The target is a pyridoxamine 5'-phosphate oxidase family protein from Aquimarina.

Target sequence: MPKKLLVKLFNELNTGIKTPKHPYRYACLASVSEQIPIQRMVVVRNINDNSITIYTDSRTKKVTDFIKNTNASLLFYNYEQMKQIQLKGSISVETNVNSELWDTISEKAQRDYTTNLAPGTEINHPKDVAYQKEYIHFCKLTFTFSKIDYLEIKRPNHIRASFRLENNVWDGNFIVP

Starting minibinder: MRRELDINDPEDRALYRRYARLFLKRMFGSPDVEGFSDEELQAAGQLTYDYADEHGLLDELER

This is the structural model for those sequences.
């Protein structure tokens, strides 16, 4: 069991996610829409234990899709270190977020959740977006993962490992890259 | 982040080693530190500390 690798992996995720501009600040979130895979980049807001926090607009297609099918994966990539981390699990959706959390969001970022038309709506020009600060569509996604696939490309030997959360403890193996 | 545990500070060293055992117990079901370097234990202990700090549990953790 590669325990040391998993400890290092959690430390790197925790540090990177909480560091502005770190590669792990951004990840590709995969969802399923009627058996079709869909992906988009998201900003990763926090990690605690095996839970990751993401903010989004409640009107987006991903929110509707996750309500119908909670299955998700989250892919991190650090091109400088040639490291890929894939997390597999499920999303829970919270649209009734308390004012305390909302007040921690910068005024600049808060604005993004107050557009009068939903994300994805066709417009003629980017300047045509209107904002109505009293109509807040802020949504919190909690991604809970129980499987990890780690890949580090390096010579002479690449490192790949698979980890699973079973009976509330992590177990895992090195696997062929 | 309230603070980074410093591997070179004797008080912090005692803390991160204790916190590392809690992390290892939670993650793997055993607090066994055999084969871990001080740097690796500091990393594990920092994860326990950060979790407790974010959830207002530092007082309980220090008991």
């Amino acid at each position: 069991m590669p325990k040391k690798l998993l400890v290092k992996l959690f430390n790197e995720l925790n540090t990177g996610i909480k560091t502005p501009k770190h590669p792990y600040r951004y990840a590709c979130l995969a969802s399923v829409s009627e058996q079709i895979p869909i992906q988009r980049m998201v900003v990763v807001r926090n990690i605690n234990d095996n839970s990751i926090t993401i903010y989004t607009d409640s009107r987006t297609k991903k929110v509707t899709d996750f309500i119908k099918n909670t299955n998700a994966s989250l892919l991190f990539y650090n091109y400088e270190q040639m490291k890929q981390i894939q997390l597999k699990g499920s999303i829970s959706v919270e649209t009734n977020v308390n004012s305390e959390l909302w007040d921690t969001i910068s005024e600049k970022a808060q604005r993004d959740y107050t557009t009068n038309l939903a994300p994805g709506t066709e417009i003629n020009h980017p300047k045509d977006v209107a904002y109505q600060k009293e109509y807040i569509h802020f949504c919190k996604l909690t991604f809970t993962f129980s499987k990890i696939d780690y890949l580090e490309i390096k010579r002479p030997n690449h490192i790949r490992a698979s980890f699973r959360l079973e009976n509330n403890v992590w177990d895992g193996n090195f696997i062929v890259p | 982040m309230r603070r980074e545990l410093d591997i070179n500070d004797p008080e912090d060293r005692a803390l991160y080693r204790r916190y590392a055992r809690l992390f290892l117990k939670r993650m793997f079901g055993s607090p066994d530190v055999e084969g871990f370097s001080d740097e690796e234990l500091q990393a594990a202990g920092q994860l326990t500390y950060d979790y407790a700090d974010e959830h207002g549990l530092l007082d309980e953790l220090e008991r």

All structures and binding outcomes here are computed predictions, and none has been checked by experiment.

The first step changes the binder by A43R and D50F, and predicted binding is reduced. Arg43 only repeats alanine's packing and backbone hydrogen bond with target Asn11, while Phe50 gives up aspartate's hydrogen bond to target Asn14 and hardly reaches the surface. That loss may be the cost, though the two changes aren't separated. The starting design remains the baseline.

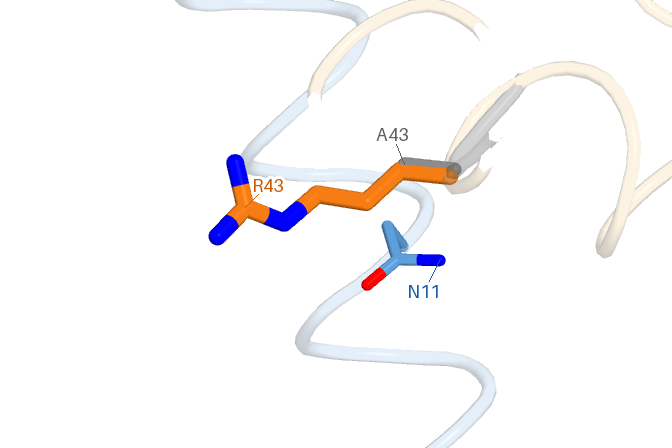
A43R beside target Asn11, with the old side chain in gray, the new one in orange and the target in blue. Here and below, any dashes link polar atoms that lie close in one sampled model; the description keeps to bonds found in a majority of the models.

L24Q with M27I gives a much poorer predicted binder. In the baseline, Leu24 grazes target Val7, and Met27 lies against target Phe10 and Trp170, with a backbone-to-backbone hydrogen bond to the latter. The variant can't be placed reliably, so I can only suggest that branched isoleucine fits badly or that position 24 needs to stay nonpolar.

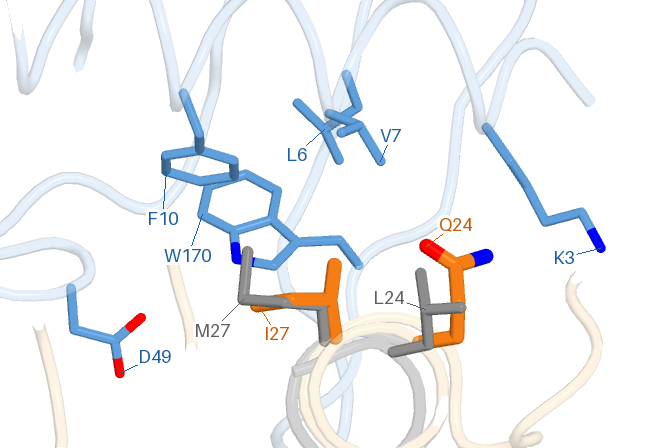
M27I and L24Q near target Val7, Phe10 and Trp170.

Next come F23W and F28W, and predicted binding is improved. Phe23 touched only target Val7, whereas Trp23 also covers Leu6 and Phe10. Trp28 keeps target Lys3, Leu6 and Trp170, trading Met1 and Val7 for Pro2, Phe163 and Asp171. The larger rings seem to fill this largely hydrophobic patch better. Elsewhere, binder Asp32 and Phe36 engage target Lys3, though binder Asp50 loses its hydrogen bond. Both tryptophans join the baseline.

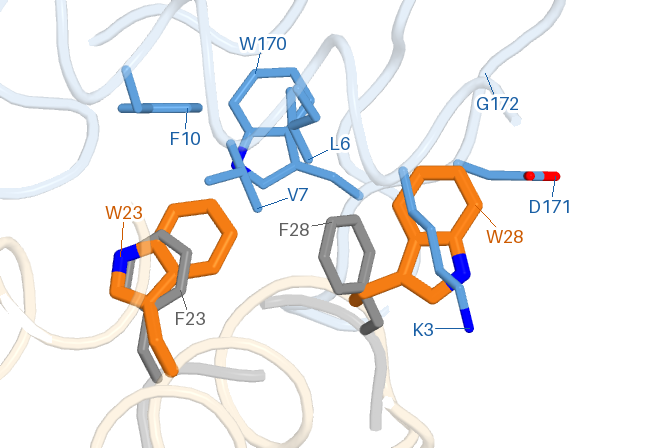
F28W and F23W against target Leu6, Val7, Phe10 and Trp170.

Adding Q42K and L47N makes a better predicted binder, and both carry forward. Position 42 has no lasting contact before or after. Leu47 rested against target Phe10, Asn11 and Asn14; Asn47 still packs against the first two and adds hydrogen bonds to Asn11, Asn14 and the backbone of Val7 and Asn11. An amide can both donate and accept hydrogen bonds, which plausibly suits this polar stretch of helix.

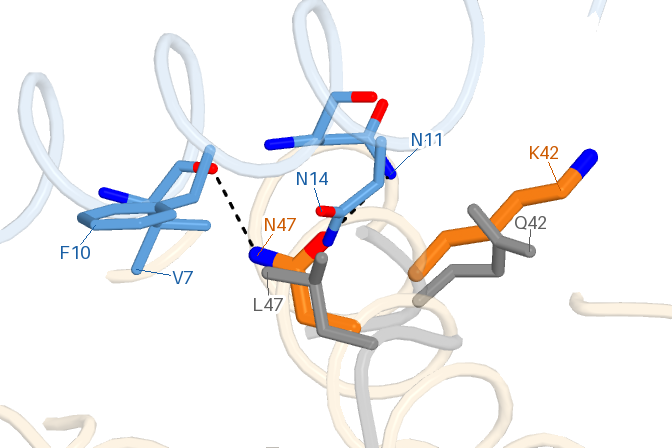
L47N and Q42K, with target Val7, Phe10, Asn11 and Asn14.

With E34I and E40D, predicted binding is sharply reduced. Glu34 only brushes target Met1, but Glu40 lies along target Lys4 and forms a salt bridge with it. Aspartate keeps the charge with one methylene less, so reach may be the problem. There is no trustworthy bound structure to check that against, and both changes are dropped.

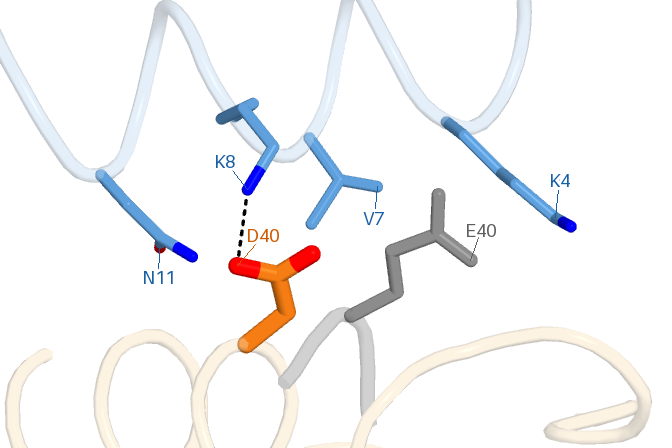
E40D near target Lys4, Val7, Lys8 and Asn11.

E54Q on its own improves predicted binding. Glu54 hydrogen bonds to target Asn46 in the baseline; Gln54 keeps that bond and adds one to the backbone of target Ile47. The likely advantage is that glutamine offers the strand a donor, which glutamate lacks. Binder Asp50 also picks up a salt bridge with target Lys18. This becomes the baseline.

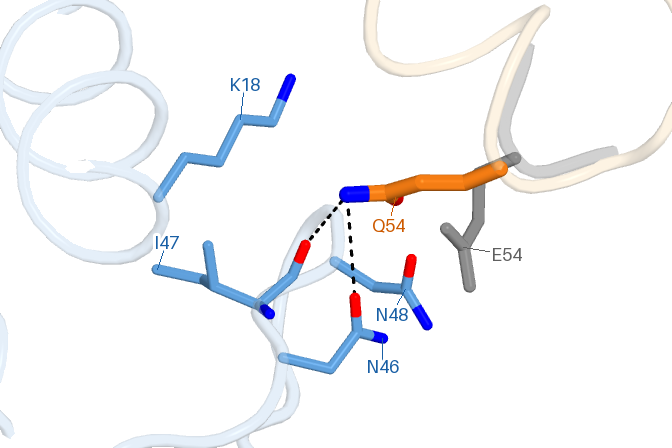
E54Q with target Lys18, Asn46, Ile47 and Asn48.

The D32A variant is a far poorer predicted binder. Ala32 retains the backbone hydrogen bond to target Lys3 but can't form aspartate's salt bridge with it. The bridge from binder Asp50 to target Lys18 also goes, and new packing of Gln54 against target Asn48 doesn't compensate. The charge on this loop residue appears to matter, and Asp32 stays.

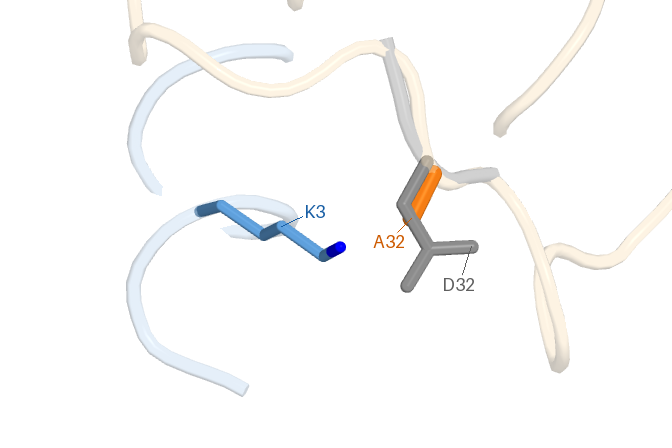
D32A next to target Lys3.

W23F restores the starting residue, and predicted binding is reduced. The smaller ring holds target Val7 but lets go of Leu6 and Phe10, and binder Asn47 loses its bond to target Asn14. This isolates half of the earlier double change: Trp23 contributes in its own right, probably by covering more of the helix, and is retained.

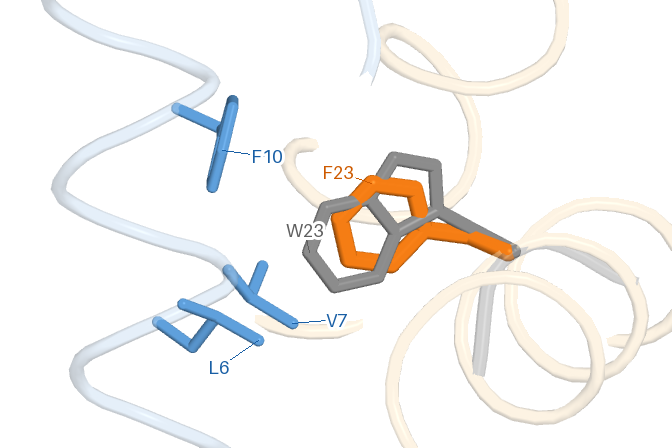
W23F against target Leu6, Val7 and Phe10.

Pairing M27F with W28F greatly reduces predicted binding. Phe27 has the same partners as methionine, but Phe28 loses target Pro2, Phe163, Asp171 and Gly172 while gaining only Met1. Binder Trp23 also slips off target Leu6, and Asp32 loses both links to target Lys3. The contacts point toward position 28, without clearing Phe27. Neither is kept.

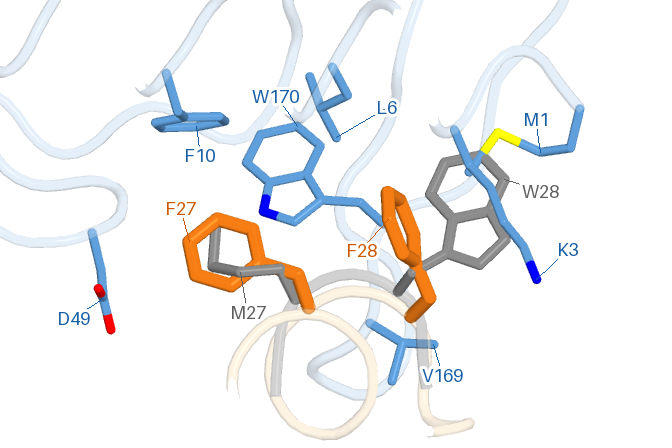
W28F and M27F among target Lys3, Leu6, Phe10 and Trp170.

R2Q plus N47L yields a poorer predicted binder, so the baseline stands. Binder position 2 has no persistent contact with either side chain. Leu47 packs against target Phe10, Asn11 and Asn14 but makes none of asparagine's hydrogen bonds, and the salt bridge from binder Asp50 disappears. This mirrors the L47N step and supports the case for the amide, although each comparison includes a second change.

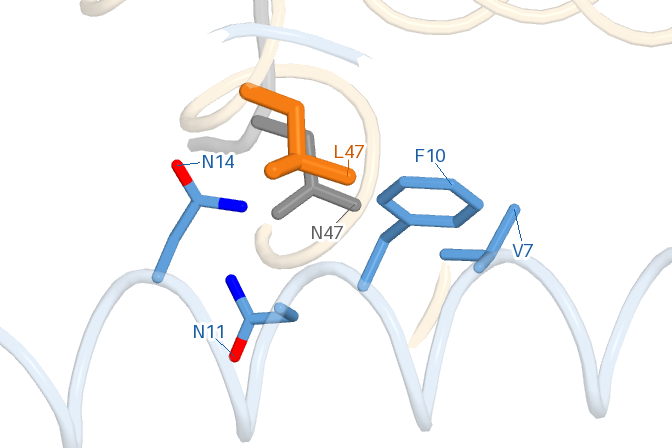
N47L facing target Val7, Phe10, Asn11 and Asn14.

After D50Q and Y51K, predicted binding is strongly reduced. Neutral Gln50 forfeits the salt bridge to target Lys18 and just skims Asn14 and Thr15. Lys51 replaces tyrosine's packing against target Asp49 with a salt bridge, while binder Asn47 loses a hydrogen bond to target Asn11. The new charge pair apparently can't repay those losses, and the variant is set aside.

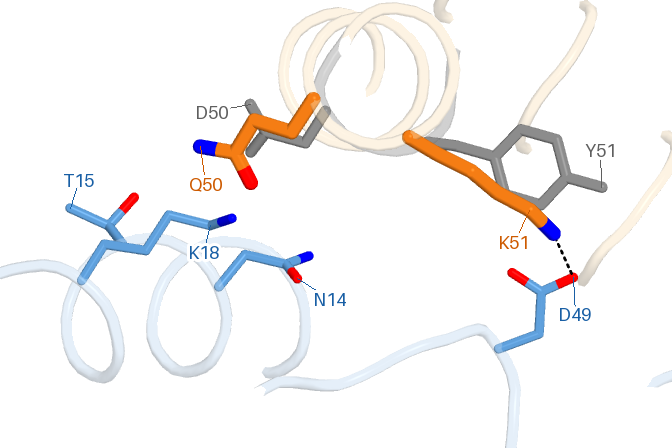
D50Q and Y51K with target Asn14, Thr15, Lys18 and Asp49.

E40D returns alongside A43E, and the result is a much poorer predicted binder with no dependable placement on the target. In the baseline, Glu40 pairs with target Lys4 and Ala43 sits close against target Asn11. Both variants containing Asp40 fare badly, which makes the shorter acid a suspect, but a bulkier, charged residue at 43 could also be responsible here.

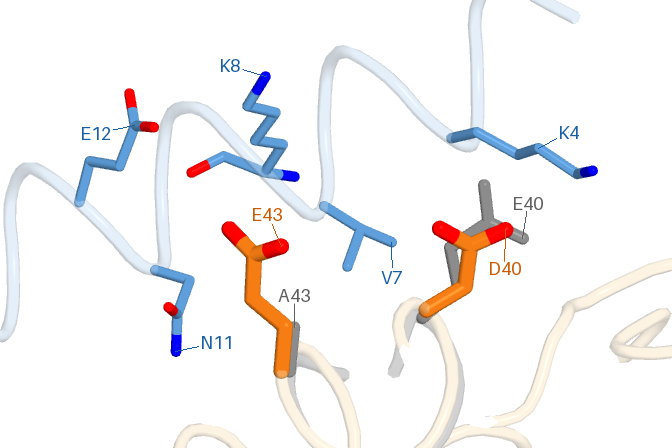
E40D and A43E overlaid on the baseline pose, near target Lys4, Lys8 and Asn11.

The next step combines N47S and Y51W, and predicted binding is reduced by a wide margin. Ser47 scarcely reaches target Asn11 and loses asparagine's hydrogen bond network, suggesting that polarity needs enough length to be useful. Trp51, despite its size, makes less contact with target Asp49 than tyrosine did. Binder Gln54 also loses its bond to target Asn46. The baseline holds.

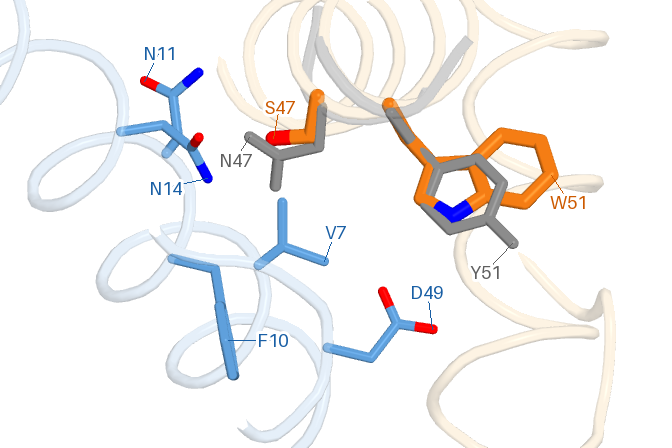
N47S and Y51W with target Phe10, Asn11, Asn14 and Asp49.

E40L and A44I together make a far poorer predicted binder. Leucine can't replace the salt bridge from Glu40 to target Lys4, and isoleucine may be too large where Ala44 meets target Val7. Both explanations are inferred from the baseline, since the variant's binding geometry is uncertain. Neither change carries forward.

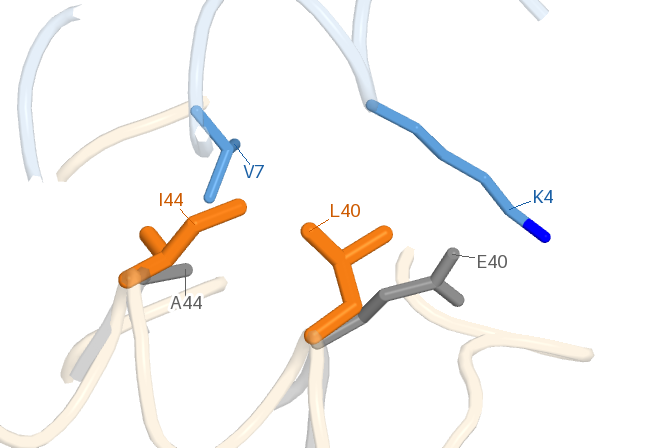
E40L and A44I superimposed on the baseline pose, beside target Lys4 and Val7.

With G29M and N47V, predicted binding is heavily reduced, and no credible complex emerges. Valine's side chain can't make the hydrogen bonds that Asn47 forms with the target helix. Gly29 only grazes target Val169, but it follows the binder's first helix, where glycine's flexibility may help the chain turn. Either change could be at fault, and both are discarded.

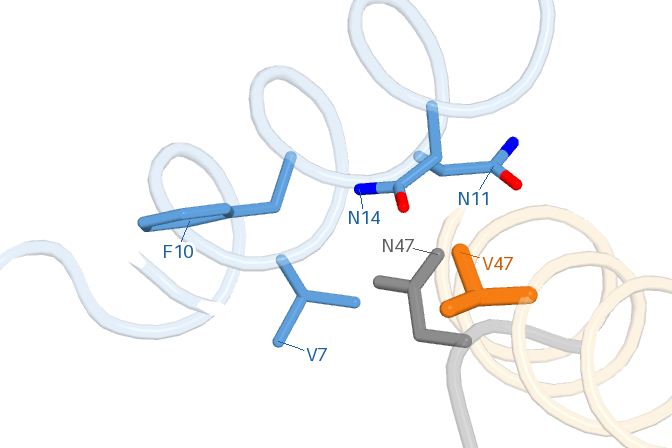
N47V near target Val7, Phe10, Asn11 and Asn14.

The variant carrying A44E and N47Y is a much poorer predicted binder. It lacks a reliable bound arrangement, but the baseline suggests two difficulties: glutamate would put a charge where Ala44 touches hydrophobic target Val7, and tyrosine would crowd the space Asn47 occupies beside target Phe10 and Asn11. Ala44 and Asn47 remain.

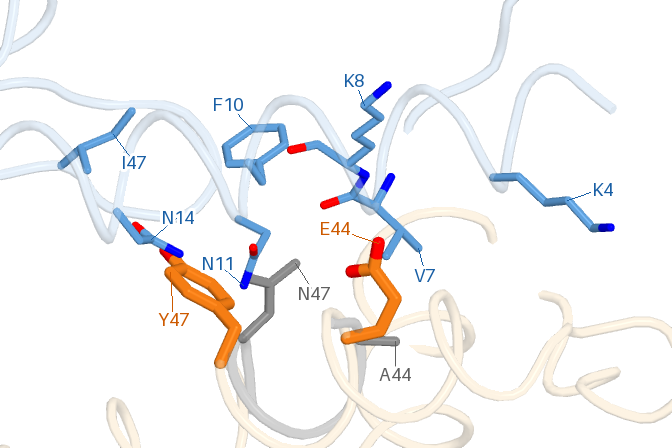
N47Y and A44E placed on the baseline pose, with target Val7, Phe10, Asn11 and Asn14.

L24F with M27R leaves predicted binding greatly reduced. Phe24 adds target Val7 to leucine's contact with Lys3. Arg27 keeps methionine's links to target Trp170 and gains a salt bridge to Asp49, hydrogen bonds to Asn50 and Asn168, and packing against Leu165, all on the target. However, it leaves target Phe10, and binder Trp28 loses target Phe163, Trp170 and Asp171. My reading is that the added polar contacts are worth less than the lost aromatic packing. Neither change is adopted.

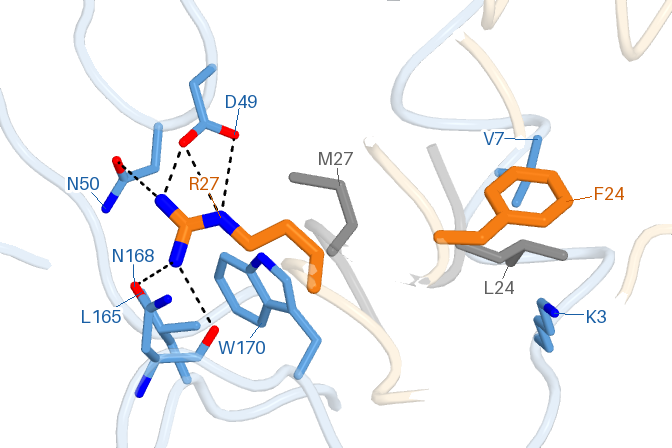
M27R and L24F among target Lys3, Val7, Asp49, Asn168 and Trp170.

The best design overall is the baseline reached with E54Q. It carries F23W, F28W, Q42K, L47N and E54Q, has a confidently modelled interface, and is a far better predicted binder than the start.

Final sequence: MRRELDINDPEDRALYRRYARLWLKRMWGSPDVEGFSDEELKAAGQNTYDYADQHGLLDELER

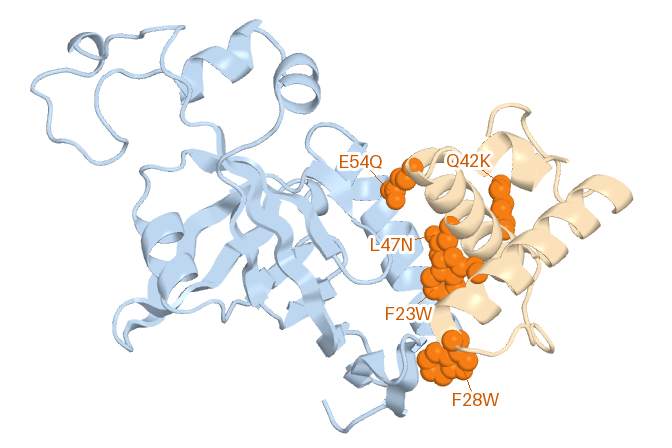
The whole final complex, with the target in pale blue, the binder in pale orange and side chains that differ from the start as orange spheres.

For this target, the predictions favor a hydrophobic cluster on the binder's first helix: Trp23, Met27 and Trp28, together covering target Leu6, Val7, Phe10, Phe163 and Trp170. They also favor acids facing the target's lysines, with Asp32 at Lys3, Glu40 at Lys4 and Asp50 at Lys18. On the second helix, amides suit the polar surface, Asn47 bonding to target Asn11 and Asn14, and Gln54 to target Asn46 and Ile47, while small alanines at 43 and 44 sit close to the target helix. The evidence is cleanest for Trp23, Asp32 and Gln54, each tested alone; the rest comes from paired changes.

The predictions argue against shrinking the tryptophans, neutralizing or shortening those acids, enlarging the alanines, or replacing Met27 or Asn47. Be wary, too, of a new salt bridge that comes at the expense of existing packing.